# Mutating a minibinder against a Bacillaceae nucleotidyltransferase domain

The starting design is a 77-residue minibinder that lays two helices against a nucleotidyltransferase domain-containing protein from Bacillaceae.

Target: MLTKKERNMIIEFSKEHLHASILYLFGSYATGLENPNSDIDLAYASNRSLSDSERFFLAQDLANILNKDVDLIDLRKANDVLSIQVLKNGLILYQSNSTERAYMEVVMMKKYARLNEERASFLEDFKSEGSSND

Starting binder: QEEEEEEEEAKQDLLALLRVLLIELKEAPDGEIEIYEFFFRIYLRQYPEVAANIEDDPELREIVEEIERVFQRRMRR

A model of the two together, with the target as the first chain:
């Protein structure tokens, strides 16, 4: 579980260096299943364009600050499966505008639903995993 | 007062999310309706204190009831 100090450091780093308007924590740290060797999995949305190498080096910078491994995902480049896992199981750490967040999430939903329409498996798999939350 | 402001911000966040959800839901194809229901539940889960007071807040009650009416009409049972 992230400490409050770690959470604040991640948020400020993301705002300053990624210009993130939306930031999610996902993976084992979001579900409480982390161990000492687990990566901190972060996903963000931003209007700032970063190359894959720039993002990789920023993740390394953040990892050095936290003394923990960091995986940093650009939601605008993520594949549909990863994007849905973030939305379904992720925790919002920071959002600058709830309306913009909602529209972005609707776009991600529509894209994933369209790609899986022919199989009809999307809703059953998604529903099964989400409903077990309660 | 600060707690009251934080609760009002959380309410405004949830209202903004639900307003967008309703707008998109009304135009969504039938095959996408259940995904919107799932995100409706995710949004409520993310603001549990606001969601617990929906019945006492006319703005929240109205939009939640409208969203639920759309689900009732368009989802097969």
């Amino acid at each position: 579980m992230l400490t409050k100090k770690e959470r604040n450091m991640i948020i400020e780093f993301s705002k300053e260096h990624l210009h993130a308007s939306i930031l999610y924590l996902f993976g084992s740290y979001a579900t409480g299943l982390e161990n000492p060797n687990s990566d901190i999995d972060l996903a963000y949305a931003s209007n700032r364009s970063l190359s894959d190498s720039e993002r990789f080096f920023l993740a390394q910078d953040l990892a050095n600050i936290l003394n923990k491994d960091v995986d940093l995902i650009d939601l605008r480049k993520a594949n549909d499966v990863l994007s849905i896992q973030v939305l379904k199981n992720g925790l919002i750490l920071y959002q600058s505008n709830s309306t913009e967040r909602a529209y972005m999430e609707v776009v991600m939903m529509k894209k994933y639903a369209r790609l899986n329409e022919e199989r009809a498996s999307f809703l059953e798999d998604f529903k099964s995993e989400g409903s077990s939350n309660d | 007062q600060e707690e009251e402001e934080e609760e009002e911000e959380a309410k405004q966040d949830l209202l903004a999310l639900l307003r967008v959800l309703l707008i998109e839901l009304k135009e969504a194809p039938d095959g996408e309706i259940e995904i919107y229901e799932f995100f409706f539940r995710i949004y409520l889960r993310q603001y549990p204190e606001v969601a617990a007071n929906i019945e006492d807040d006319p703005e929240l009650r109205e939009i939640v009831e409208e969203i639920e009416r759309v689900f009732q009409r368009r989802m097969r049972r």

The binder's first helix runs Asp13, Ala16, Leu17, Val20 and Glu24 along the target helix spanning Ser98 to Lys110. Its second sets Ile35, Phe38 and Phe39 against a patch including target Leu87, Met109 and Phe126, with hydrogen bonds from binder Tyr43, Gln46 and Tyr47 nearby.

All structures and binding effects here are computed, not measured. Each mutant is built on and compared with the template, meaning the best design so far.

## 1. F38I

Binder Phe38 packs against target Lys88 and Phe126. With F38I, predicted binding is essentially unaffected, and the template stays. Isoleucine makes no lasting contact, so the ring apparently contributes little in this pose.

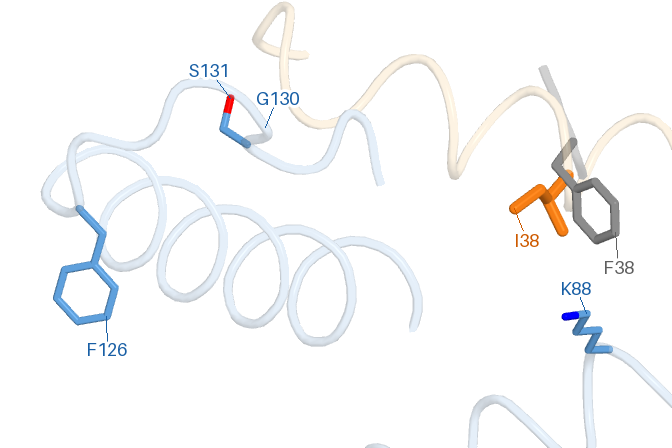
F38I beside target Lys88 and Phe126, with the old side chain gray, the new one orange and target residues blue. Only one of the repeated predictions is pictured each time, with dashes for its possible hydrogen bonds; the text follows the consensus of the predictions, so the two can differ.

## 2. F39Q/Q46K

Phe39 rests on target Leu87 and Met109, while Gln46 hydrogen-bonds to target Arg101. Think of this pair as a large predicted upgrade, and the new template.

Gln39 keeps the Met109 contact, Lys46 hydrogen-bonds to the target backbone at Leu87 and Gly90, and binder Asp13 loses its bond to target Ser98. Lysine's ammonium group suits exposed backbone carbonyls, which may explain the gain, though neither mutation is tested alone.

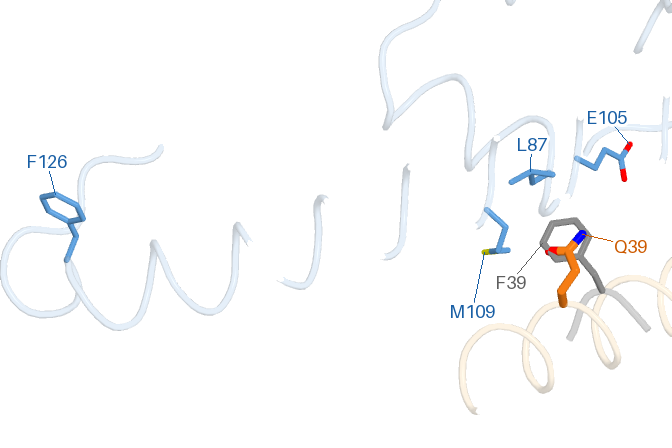
F39Q with target Leu87, Glu105, Met109 and Phe126.

## 3. D13N

Asp13 now hydrogen-bonds to target Gln95. The computed call on D13N is improved binding, so it carries forward. Asparagine keeps that bond, while binder Arg45 loses one to the backbone of target Lys88. Those contacts don't explain the gain, but a neutral amide may be easier to bury than a carboxylate.

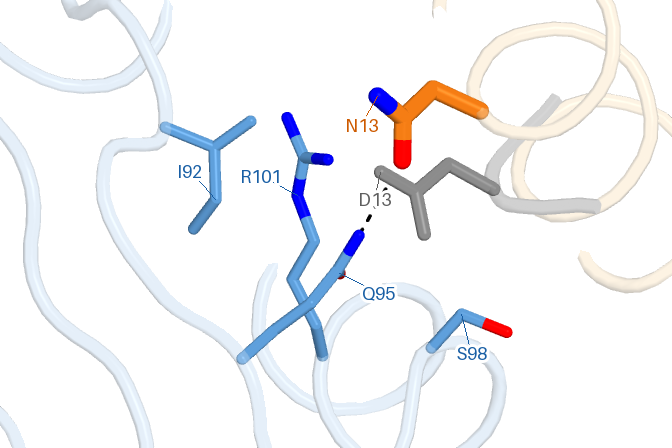
D13N among target Ile92, Gln95, Ser98 and Arg101.

## 4. E32R/Y36F

Glu32 grazes target Lys110, and Tyr36 packs on target Val106. This mutant is expected to bind about as strongly as the template, which stays. Arg32 forms a salt bridge with target Glu117 and binder Ile35 picks up Lys110, but Phe36 only brushes Val106 and Lys110. Gains and losses may cancel.

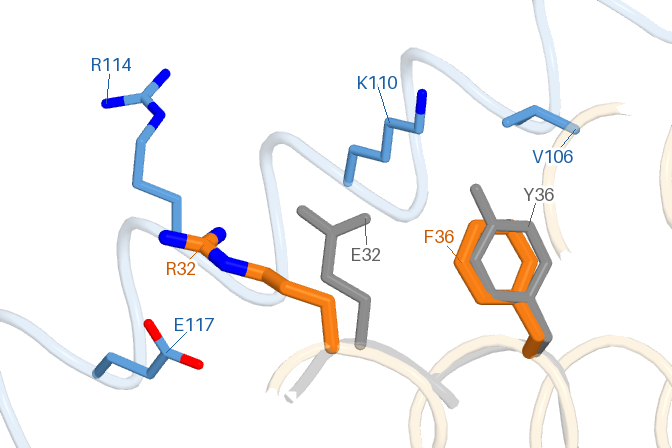
E32R/Y36F with target Val106, Lys110, Arg114 and Glu117.

## 5. Y36L

Tyr36, still on target Val106, now becomes leucine. The predicted outcome is a decline. Leucine hardly reaches Val106, and a new salt bridge between binder Glu32 and target Lys110 doesn't compensate. An aromatic ring probably fills this space better.

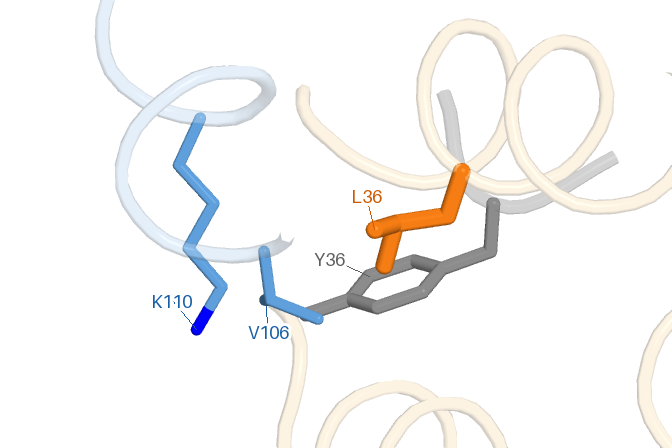
Y36L next to target Val106 and Lys110.

## 6. R45G

Arg45 has no persistent target contact in this template. With R45G, modelled binding suffers badly. Glycine makes no contact either, so the interface offers no explanation. One possibility is that its flexibility destabilizes the binder's second helix.

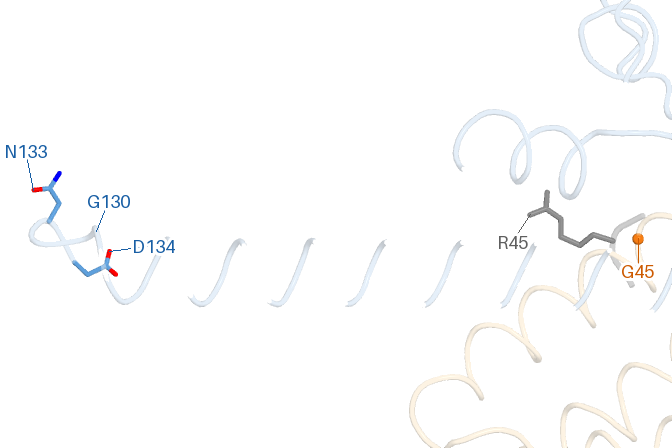
R45G with target Gly130, Asn133 and Asp134.

## 7. A16P/Q39V

Ala16 lightly touches target Ser98 and Ala102. Gln39 packs on target Val106 and Met109 and hydrogen-bonds to the backbone of Glu105. This pair counts as a predicted upgrade and becomes the template.

The binder shifts, setting Pro16 on Ser98 and Val39 on Met109 and Lys110. Binder Asn13 gains target Ile92 and a backbone bond to Arg101, binder Leu17 trades Arg101 for Glu105, and binder Glu24 leaves target Tyr103 and Val106. Compact nonpolar side chains may allow a better seating, but the credit is shared.

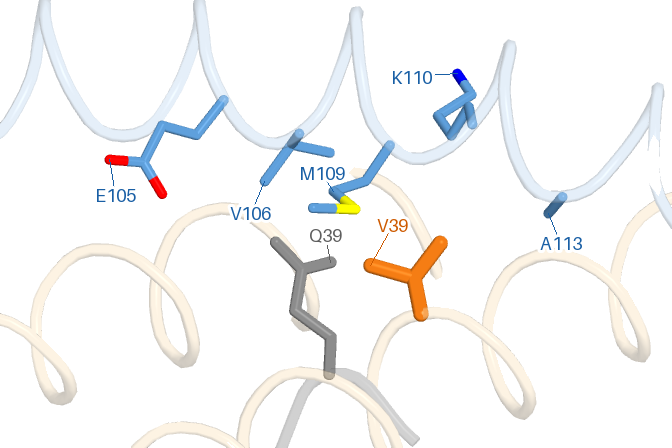
Q39V with target Glu105, Val106, Met109, Lys110 and Ala113.

## 8. E32Q/R45F

In the shifted pose, Glu32 forms a salt bridge with target Arg114, and Arg45 packs on target Phe126. The computed call is sharply weakened binding.

Gln32 only skims Arg114, while Phe45 packs on Phe126 and Lys127. Binder Ile35 loses target Glu117, and binder Lys46 its bond to target Gly90. These losses, along with the salt bridge, plausibly outweigh the added packing.

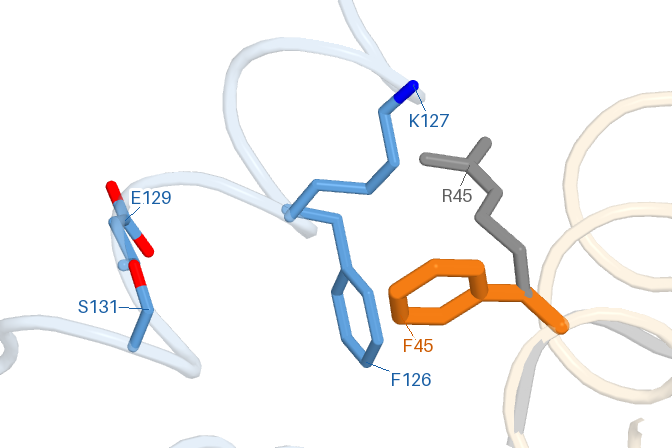
R45F near target Phe126, Lys127, Glu129 and Ser131.

## 9. I42M

Ile42 sits against target Met109, Tyr112 and Phe126. The methionine mutant is predicted to bind about as well, so the template stands. Met42 exchanges Phe126 for Lys88, suggesting that this patch accepts either similarly sized hydrophobic side chain.

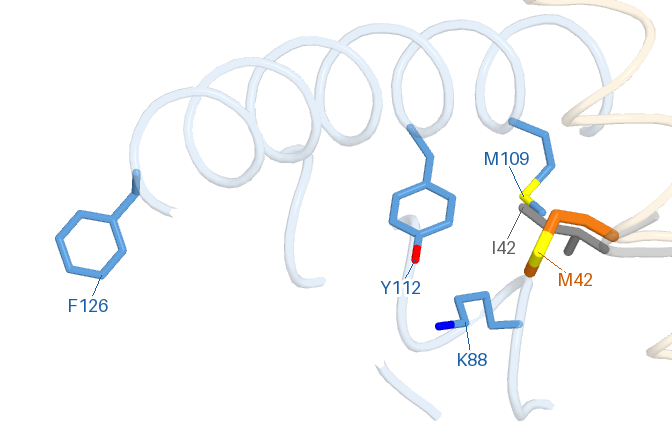
I42M among target Lys88, Met109, Tyr112 and Phe126.

## 10. V20W/K46Q

Val20 nestles against target Ala102, Tyr103 and Val106. Lys46 bonds to the target backbone at Leu87 and Gly90 and packs on Lys88. Changing both brings a steep predicted decline, with no reliable bound pose. Tryptophan may be too bulky, and glutamine lacks lysine's reach and charge. Either could be responsible.

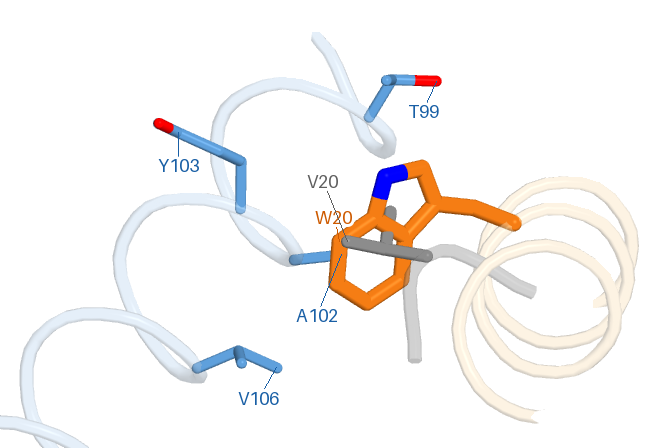
V20W facing target Thr99, Ala102, Tyr103 and Val106.

## 11. E9A/L21R

Glu9 makes a salt bridge with target Arg7, and Leu21 just reaches target Val106. Predicted binding suffers greatly here, and the binder cannot be placed with confidence. Alanine cannot keep the salt bridge, and arginine puts charge where a leucine may support the fold, but the effects can't be separated.

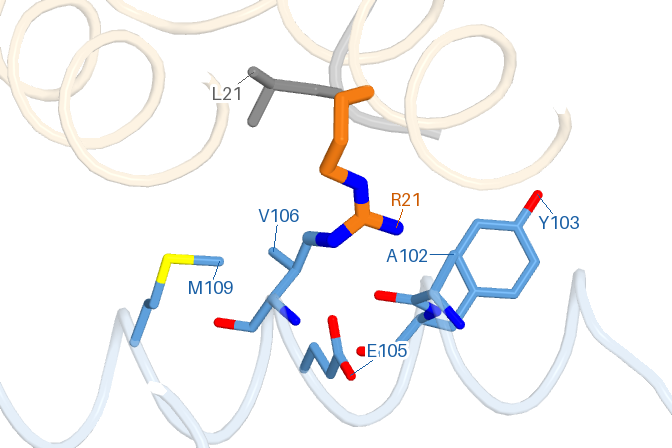
L21R with target Ala102, Tyr103, Glu105, Val106 and Met109.

## 12. R41K/K46N

Arg41 has no regular target partner, while Lys46 holds the target backbone at Leu87 and Gly90. Think of this pair as a major predicted downgrade. No dependable pose emerges. Since R41K is conservative, losing Lys46 is the likelier cause, consistent with mutant 10.

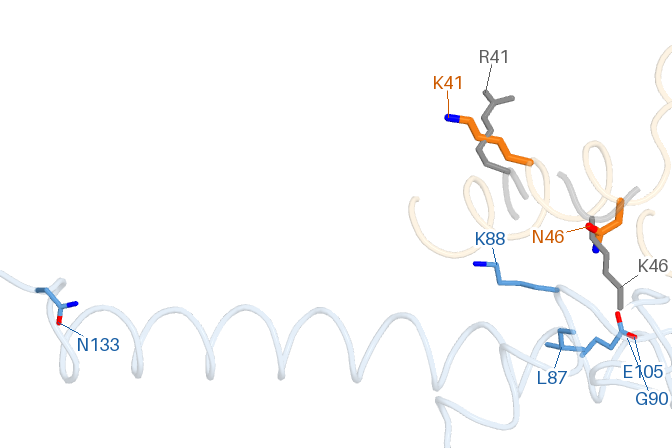
R41K/K46N with target Leu87, Lys88, Gly90, Glu105 and Asn133.

## 13. L17W/E32K

Leu17 packs on target Ala102 and Glu105, and Glu32 pairs with target Arg114. The computed verdict is much weaker binding.

Trp17 spreads over Ala102, Val106 and Met109, while Lys32 finds no steady partner. Binder Tyr43 swaps its bond to the Glu105 backbone for bonds to target Arg101 and the Glu105 side chain. Crowding, charge reversal beside Arg114, or both may be to blame.

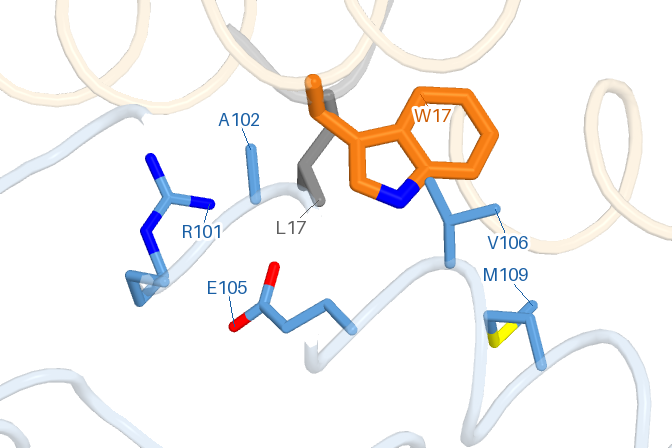
L17W against target Arg101, Ala102, Glu105, Val106 and Met109.

## 14. N13S/I42V

Asn13 touches target Ile92, hydrogen-bonds to Gln95 and reaches Arg101 through a backbone bond. Ile42 contacts target Met109, Tyr112 and Phe126. This mutant is expected to bind less strongly.

Ser13 keeps only the backbone bond, and Val42 trades Tyr112 for Phe122 and Leu123. Binder Arg41 gains Leu123, while binder Ile35 loses target Glu117. Both replacements may be too short.

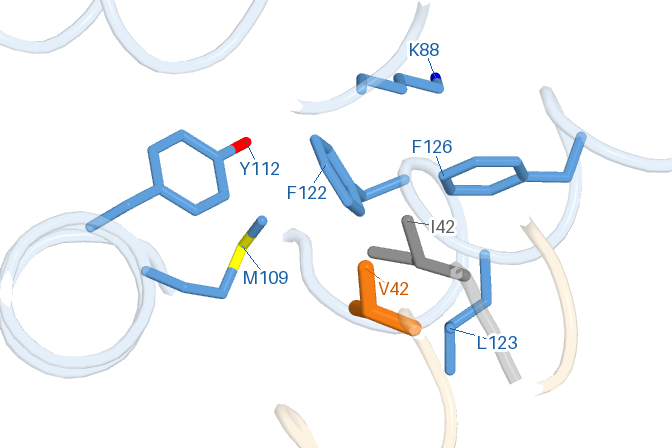
I42V with target Met109, Tyr112, Phe122, Leu123 and Phe126.

## 15. R45I/Y47N

Arg45 leans on target Phe126, and Tyr47 grazes target Ile92. Replacing them gives a predicted decline. Neither new residue holds a contact, and the Ile35 and Lys46 losses of mutant 8 recur. The original side chains may help position this end of the helix.

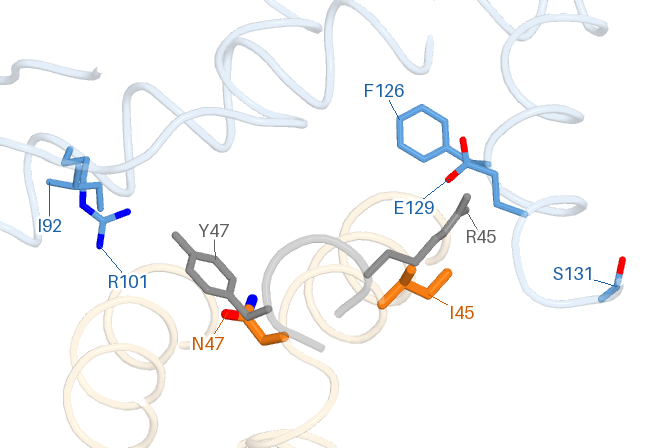
R45I/Y47N with target Ile92, Arg101 and Phe126.

## 16. Y36E/Y47E

Tyr36 now packs on and hydrogen-bonds to target Lys110, while Tyr47 brushes target Ile92. With glutamate at both, modelled binding suffers.

Glu36 keeps the packing and forms a salt bridge with Lys110, but Glu47 has no stable contact. Binder Ile35 and Lys46 again lose target Glu117 and Gly90, respectively. A charge pair apparently cannot make up for removing both rings.

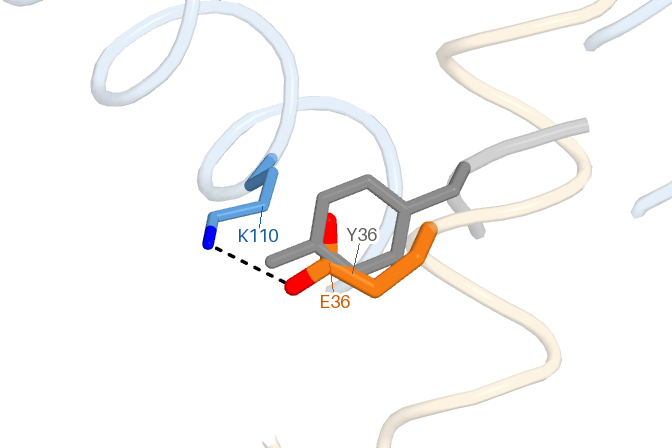
Y36E beside target Lys110.

## 17. Q12I/V20I

Gln12 has a glancing contact with target Arg101, and Val20 packs on target Ala102, Tyr103 and Val106. This pair is a predicted downgrade. Both isoleucines keep the same partners, leaving the drop unexplained, though position 20 may lack room for anything larger than valine.

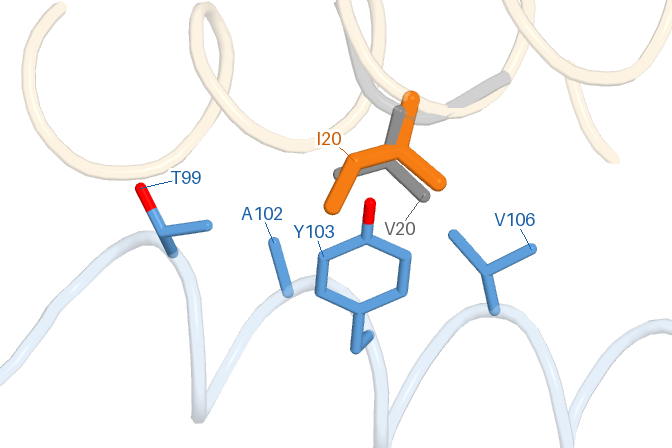
V20I with target Thr99, Ala102, Tyr103 and Val106.

## What this target wants

The best design is mutant 7, carrying D13N/A16P/F39V/Q46K, and it is predicted to bind far better than the start.

Final binder: QEEEEEEEEAKQNLLPLLRVLLIELKEAPDGEIEIYEFVFRIYLRKYPEVAANIEDDPELREIVEEIERVFQRRMRR

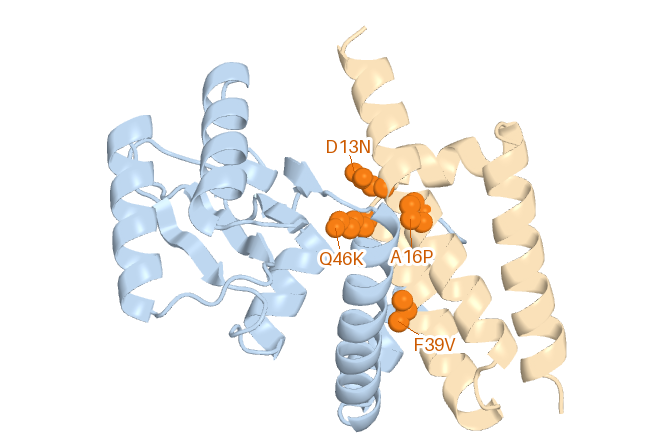
The final complex, with the target pale blue, the binder pale orange and side chains that differ from the start as orange spheres.

On the binder's first helix, the predictions favor a neutral amide at 13 beside target Gln95, with modest nonpolar residues at 16, 17 and 20 along target Ser98 to Val106. On the second, they favor an aromatic at 36, compact valine at 39 and isoleucine or methionine at 42, around target Met109, Lys110 and Tyr112. Binder Ile35, Phe38 and Tyr43 complete that face, although only Phe38 is tested, and only before the pose shifts.

The best model also hooks binder Lys46 onto the target backbone at Leu87 and Gly90, and pairs binder Glu9, Glu24 and Glu32 with target Arg7, Lys110 and Arg114, respectively.

The predictions argue against leucine at 36 and glycine at 45. On the weaker evidence of paired mutations, they also disfavor enlarging 17 or 20, putting a charge at 21, removing the acid at 9 or 32, and replacing Arg45, Tyr47 or especially Lys46.